The target is the subtilin biosynthesis sensor protein SpaK, from an unclassified Lachnospiraceae bacterium.

Target sequence: MTYTTNNELEHFAFDEAVVDNIRRSFGGDAVHVILDNVRILPENSCNRDIRTMRTNGLDLQLLDAKIENIVEEGYQLYDADFKPYKRVEDRDLPPEEIDDMLVKLRGWQLDNITQEGQLITVHLRGDDHTFRVEIEVKGGSTQSWERFMTLD

Starting binder sequence: QRISPYVKLVDPPLIEKMSSGRIRIRFRVIDREGNEYLADIELSPKEASTPKEALERAVRIAEELLQ

In silico complex, binder last:
């Protein structure tokens, strides 16, 4: 049985989710973000339990969407007295590196998925530093999954 | 004190705060037997909001793992 919701991004929790795949649809008009270990909040319209549940294989389909950028996030260094002494700035990946990076992201853990206007950002923990995938989304989103699992 | 008397910091810690707000603490410890360990701990903004708080928490985590 497949459960489907539309435009209910805020009714899921994505912290600690794991990327299975981030890919473009065949026509290039959608982006799929496939995630394991996603929590489904009680507010979700398909969740009939009074508690948070979870699922694997959640397909977050972003409609009329394109991947704008992947950013290797910068950082601020502090000395032993907790004073800032060096800053490394964000680095936008060159456009030609994006597809290879999407493959490398498989198995990475999410911090969150955020939305500001038409920009949806997938925040990821890499081995050393954090990354974000910035996705322009004009057509909203769907969320599809196969089953509810209990926490634990 | 939460650090074991048998665990000693060897190097100045690396303290970095990422654009996401996450703080990474990397430091070396040596136990009484002379075994050297590298601790590399990353904390969310909810776990620590300042570099000082992050170092204090990272040291406690490392102490627990070495005991």
């Amino acid at each position: 049985m497949t459960y489907t919701t539309n435009n209910e991004l805020e009714h899921f929790a994505f912290d600690e989710a794991v990327v299975d795949n981030i890919r473009r649809s065949f026509g290039g008009d959608a982006v799929h973000v496939i995630l394991d270990n996603v929590r489904i909040l009680p507010e979700n319209s398909c969740n009939r339990d009074i508690r948070t549940m979870r699922t694997n294989g959640l397909d977050l389909q972003l409609l009329d969407a394109k991947i704008e950028n992947i950013v290797e996030e910068g950082y601020q260094l502090y000395d032993a007295d907790f004073k800032p002494y060096k800053r490394v700035e964000d680095r936008d990946l060159p456009p030609e590196e994006i597809d290879d990076m999407l493959v490398k992201l498989r198995g990475w853990q999410l911090d969150n998925i955020t939305q500001e206007g038409q920009l949806i950002t997938v925040h990821l923990r890499g081995d050393d530093h954090t990354f974000r995938v910035e996705i322009e989304v004009k057509g909203g989103s769907t969320q599809s999954w196969e089953r509810f699992m209990t926490l634990d | 004190q939460r650090i074991s008397p048998y665990v000693k910091l060897v190097d100045p810690p690396l303290i970095e705060k990422m654009s996401s707000g996450r703080i990474r603490i990397r430091f070396r410890v040596i136990d009484r037997e002379g075994n050297e360990y590298l601790a590399d701990i990353e904390l969310s903004p909810k776990e620590a909001s300042t570099p000082k708080e992050a170092l204090e928490r990272a040291v406690r985590i490392a102490e627990e793992l070495l005991q």

Every structure and effect described here is a model's prediction, untested by experiment.

## Trial 1: Position 24

Is R24→P worth making in the binder? Probably not; binding is predicted to fall sharply. R24, on the third strand, forms a salt bridge with the target's D128 and hydrogen-bonds to its backbone. Proline loses that charge and reach, and lacks the backbone NH used in strand pairing, which may be why the variant has no reliable placement. The starting design remains the parent sequence, the best so far.

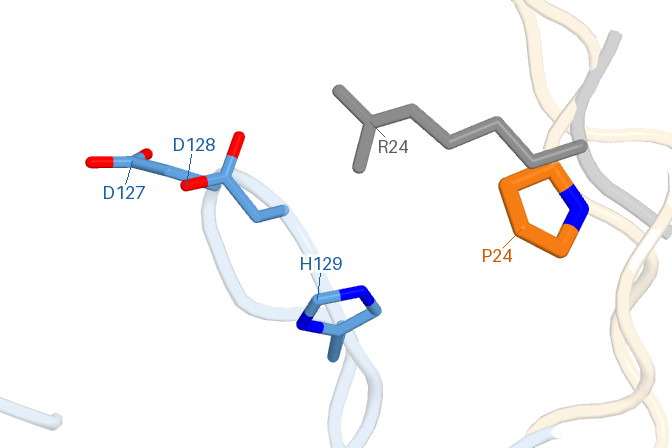
R24→P overlaid on the parent's pose near target D127, D128 and H129, with the old side chain gray, the new one orange and target residues blue. Dashes in these pictures mark polar contacts in a single prediction; the text goes by what most predictions agree on, which may be fewer bonds.

## Trial 2: Positions 14 and 51

What is L14→A + P51→E likely to do to binding? Greatly diminish it, the model predicts. L14, on the second strand, only grazes the target's L77, while P51, in the helix, rests against target Y78. Burying a charge beside that ring could be costly, but either replacement might explain the uncertain docking. Both are dropped.

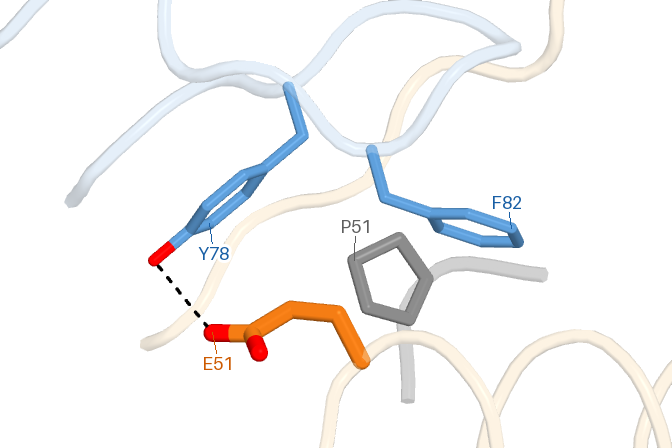
P51→E beside target Y78 and F82.

## Trial 3: Positions 16 and 17

What happens to binding in the E16→D + K17→L variant? It is predicted to plummet, with no dependable bound arrangement. On the second strand, E16 lies against target Y75 and L77, and K17 pairs backbone to backbone with target Q76. Aspartate is shorter than glutamate and less suited to strands, so it may disturb this pairing, though leucine could contribute. Neither is kept.

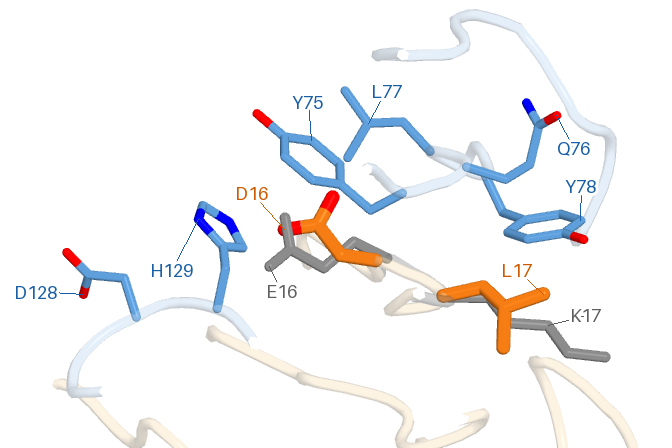
E16→D + K17→L overlaid on the parent's pose, along target Y75 through Y78, D128 and H129.

## Trial 4: Positions 18 and 52

Would M18→D + K52→L pay off? Probably not; a large loss of binding is predicted. M18, on the second strand, nestles against target Y75, H129 and T130, and the helix's K52 leans on target F82. The model cannot place the variant with confidence. Trading a greasy methionine for a short acid is a plausible cause, though not separable from K52→L. The parent sequence stands.

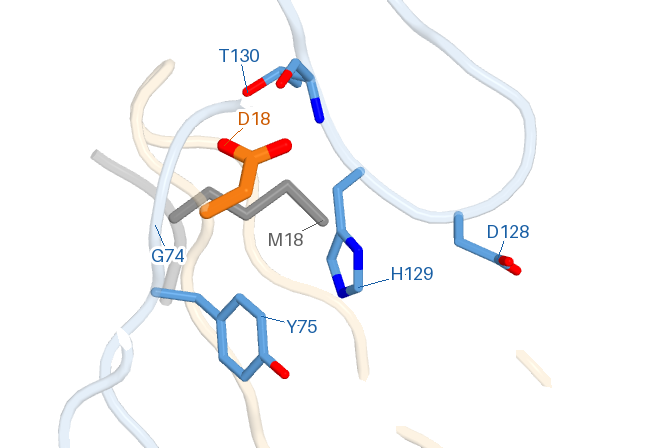
M18→D overlaid on the parent's pose, near target Y75, H129 and T130.

## Trial 5: Position 18

What should M18→W do to binding? Enhance it, according to the prediction. Tryptophan keeps methionine's contacts with target Y75, H129 and T130 and also reaches E73, so its broad ring probably covers this patch more fully. The binder's S19 and S20 gain hydrogen bonds to target E73, although R24 loses some contact with target D128. This variant becomes the parent sequence.

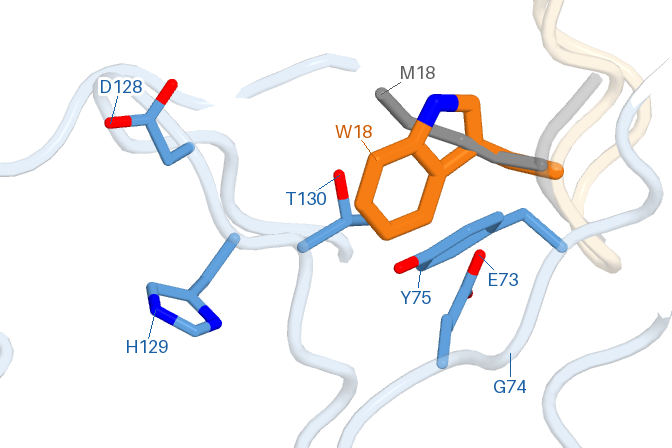
M18→W among target E73, Y75, H129 and T130.

## Trial 6: Position 9

Where does binding go in the L9→A variant? It is expected to stay put. Neither leucine nor alanine at this first-strand position makes lasting contact with the target, so trimming it seems to cost the interface nothing. The parent sequence keeps L9.

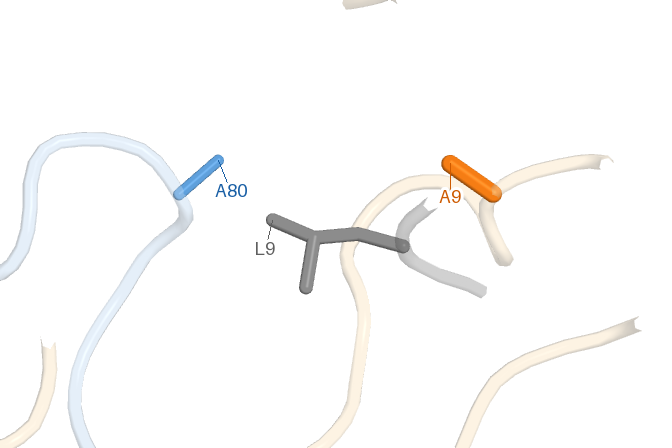
L9→A with target A80.

## Trial 7: Positions 9 and 55

Is L9→I + L55→Q worth it? Not for binding; no real change is expected. Position 9 still stays clear of the target. In the helix, glutamine rests on target F82 as leucine did, suggesting that this contact tolerates a polar side chain of similar size. Neither replacement is adopted.

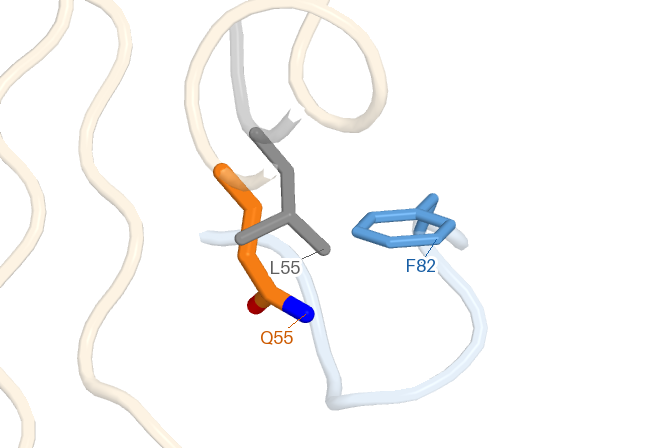
L55→Q beside target F82.

## Trial 8: Positions 10 and 45

How is V10→K + P45→K likely to affect binding? Hardly at all, the model predicts. Both loop positions lack a consistent target contact before and after, so the added charges have no apparent partner. The hydrogen bond from binder S19 to target E73 disappears without evident cost. The parent sequence is unchanged.

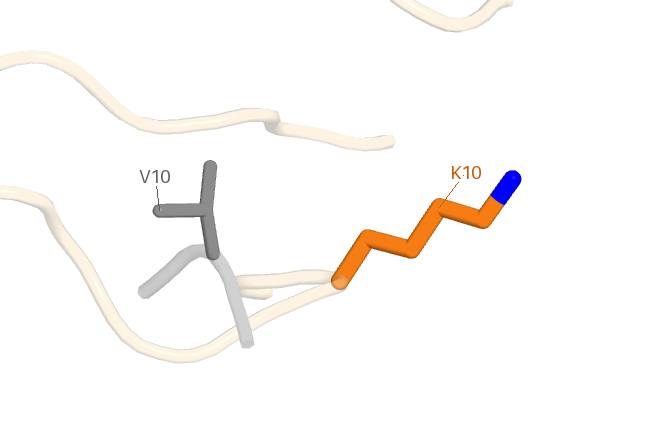
V10→K, with the old binder overlaid on the new pose and no target residue near enough to draw.

## Trial 9: Positions 17 and 18

What happens to binding with K17→Q + W18→V? It is predicted to go up. Glutamine keeps the backbone pairing with target Q76 and hydrogen-bonds to target Y78, which lysine only lay against. Valine touches just target T130, giving up tryptophan's wider coverage, and binder S19 loses its bond to target E73. Meanwhile, binder E42 meets target R125. The new hydrogen bond or valine's preference for strands may outweigh the losses, but the two arrive together. Both enter the parent sequence.

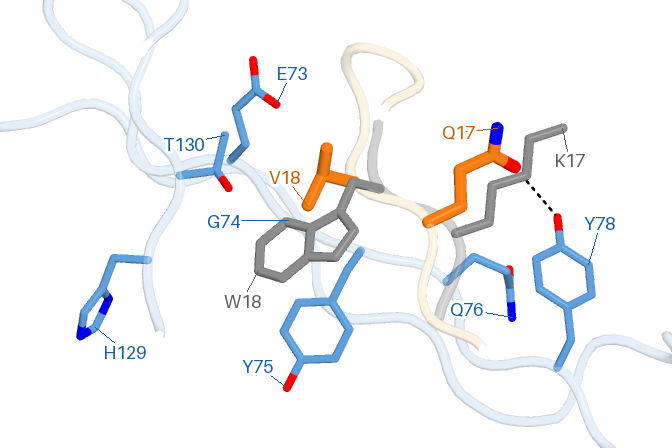
K17→Q + W18→V near target Y75, Q76, Y78 and T130.

## Trial 10: Positions 27 and 47

Is there a case for F27→M + E47→Q? Not for binding, which is predicted to stay about level. Position 27 on the third strand and position 47 in a loop make no persistent target contact in either form, which probably explains the indifference. Neither replacement is carried forward.

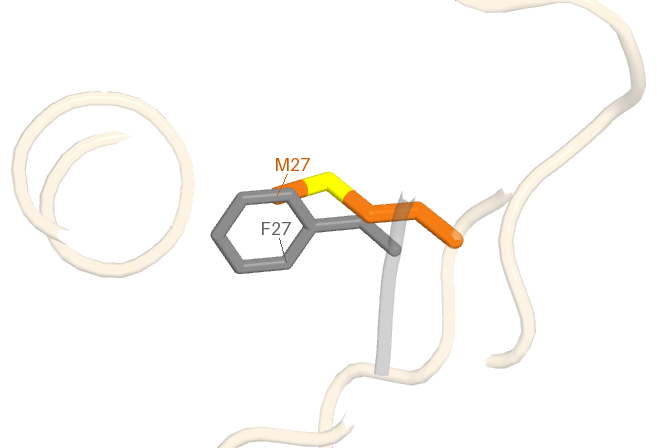
F27→M, with no target residue close enough to show.

## Trial 11: Positions 13 and 52

What is P13→K + K52→T likely to do to binding? Diminish it, by the model's estimate. The loop residue P13 brushes target A80; lysine loses that contact, though binder P12 picks it up. Threonine scarcely reaches target F82, where K52's long carbon chain rested. Less coverage of that ring, or a looser loop, could explain the decline. Both are set aside.

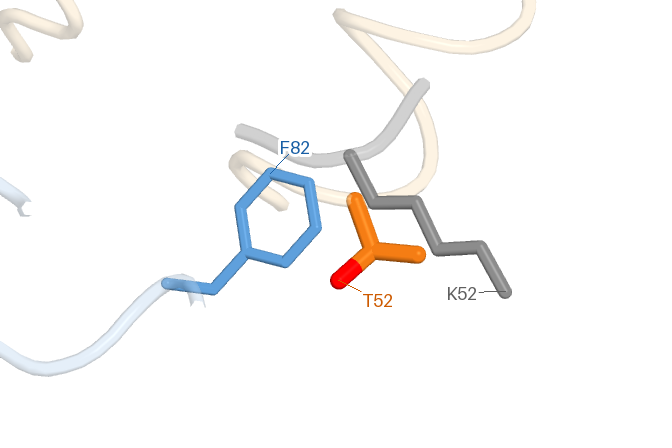
K52→T beside target F82.

## Trial 12: Positions 16 and 51

How does binding fare in the E16→D + P51→A variant? It is predicted to drop steeply, leaving no trustworthy docking. The replacements shrink side chains that met target Y75 and L77 (from E16) and Y78 (from P51). Each position has now featured in two large losses, but never alone, so the blame stays unassigned. The parent sequence holds.

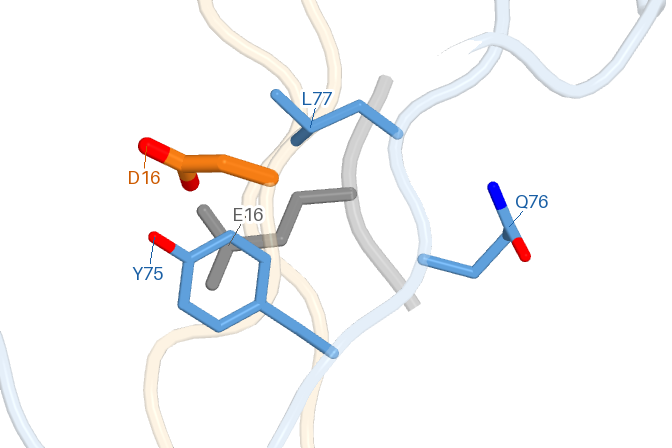
E16→D overlaid on the parent's pose, next to target Y75, Q76 and L77.

## Trial 13: Positions 13 and 16

Is P13→A + E16→Q worth making? Probably not; binding is predicted to fall. Glutamine preserves the contacts with target Y75 and L77. Alanine trades a glancing touch on target A80 for contact with D79 and a backbone hydrogen bond to Y85. Binder L9 now meets target A80, but binder Q17 loses its hydrogen bond to target Y78. These mixed changes don't clearly explain the result, and neither replacement stays.

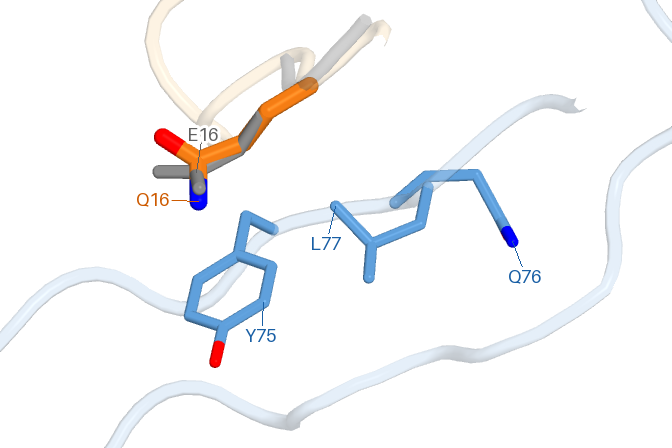
E16→Q next to target Y75, Q76 and L77.

## Trial 14: Position 22

What would R22→N do to binding? Weaken it greatly, the model predicts. R22, on the third strand, forms a salt bridge with target D111 and lies against target R125 despite their like charges. Asparagine manages only a hydrogen bond to D111, and binder S20 loses its backbone bond to target E73. Arginine's length and charge appear to matter, so R22 stays.

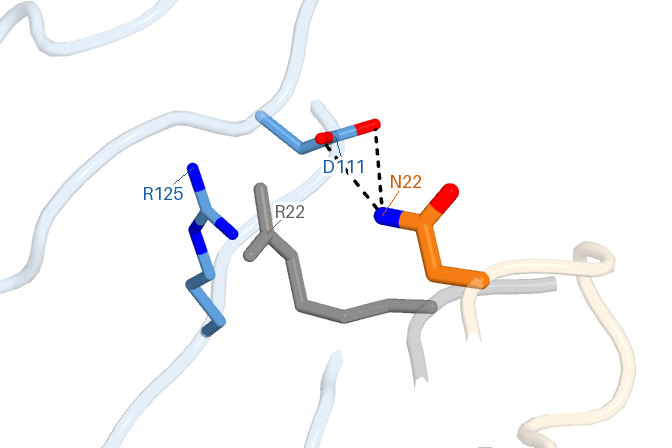
R22→N near target D111 and R125.

## Trial 15: Position 24

What becomes of binding in the R24→F variant? It is expected to go down. In this parent sequence, R24 hydrogen-bonds to the backbone of target D127 and pairs with D128's charge. Phenylalanine settles against target R125 and T130 instead, and binder S20's backbone bond to target E73 is lost. As with proline, removing the positive charge seems to suit this acidic loop poorly. R24 is retained.

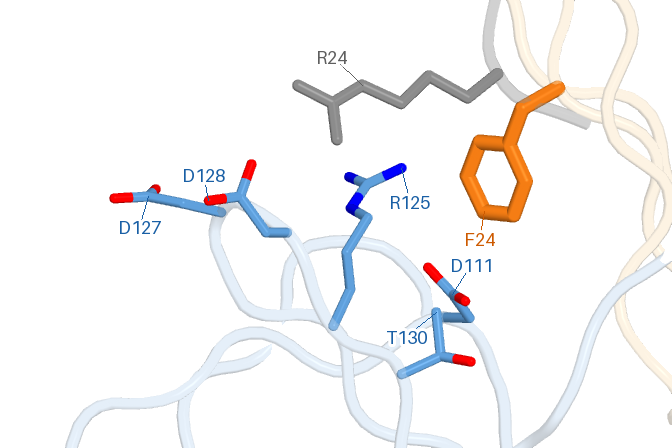
R24→F among target R125, D127, D128 and T130.

## Trial 16: Positions 16 and 18

Would E16→K + V18→W be worthwhile? Probably, yes. A gain in binding is predicted. Lysine keeps the contacts with target Y75 and L77, adds a hydrogen bond to the backbone of target D128, and brings positive charge toward that acidic loop. Tryptophan again spans target E73, Y75, H129 and T130. Binder S19 and R22 engage target E73, R24 meets target D127, and R22 and E42 stop pressing on target R125. Either replacement may drive the gain, and both are kept.

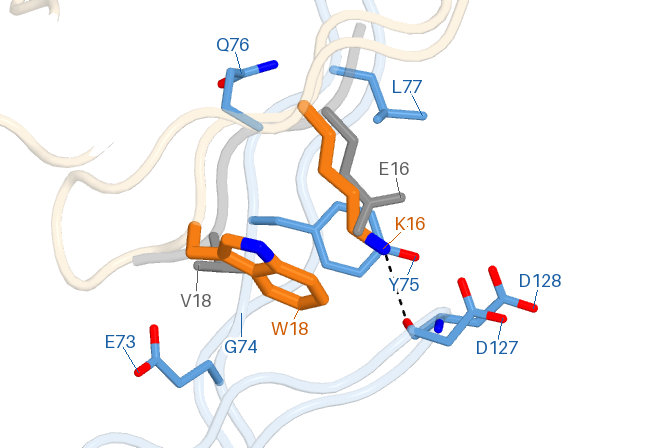
E16→K + V18→W near target E73, Y75, L77, D127 and D128.

## What the predictions favor

The best design overall carries E16→K + K17→Q + M18→W and is predicted to bind far better than the starting one, in a confidently modelled complex.

Final binder sequence: QRISPYVKLVDPPLIKQWSSGRIRIRFRVIDREGNEYLADIELSPKEASTPKEALERAVRIAEELLQ

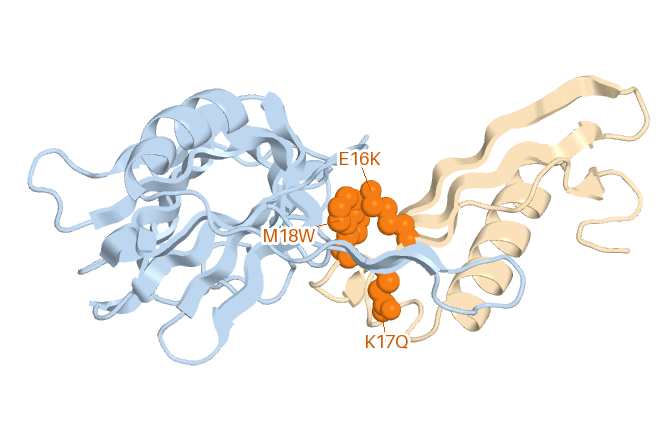
The final complex, with the target pale blue, the binder pale orange and side chains that differ from the start as orange spheres.

The predictions favor a binder strand that pairs with the target's, through the backbones of binder I15, Q17 and S19 and target Y78, Q76 and G74. Along it, they favor a long lysine at 16, a glutamine at 17 that can hydrogen-bond to target Y78, and a nonpolar residue at 18. Tryptophan improves on methionine there, though valine also works alongside Q17.

The target's acidic residues call for arginines, with binder R22 pairing with target E73 and D111, and binder R24 and R26 with target D127. Binder I15, P51, K52 and L55 cover target Y78 and F82 between them, with glutamine tolerated at 55. Binder positions 9, 10, 27, 45 and 47 seem indifferent to the replacements tried.

The clearest thing to avoid is losing R22 or R24. Aspartate at 16 or 18 and replacements at 13, 51 or 52 also look unfavorable, though each was tried only alongside another change.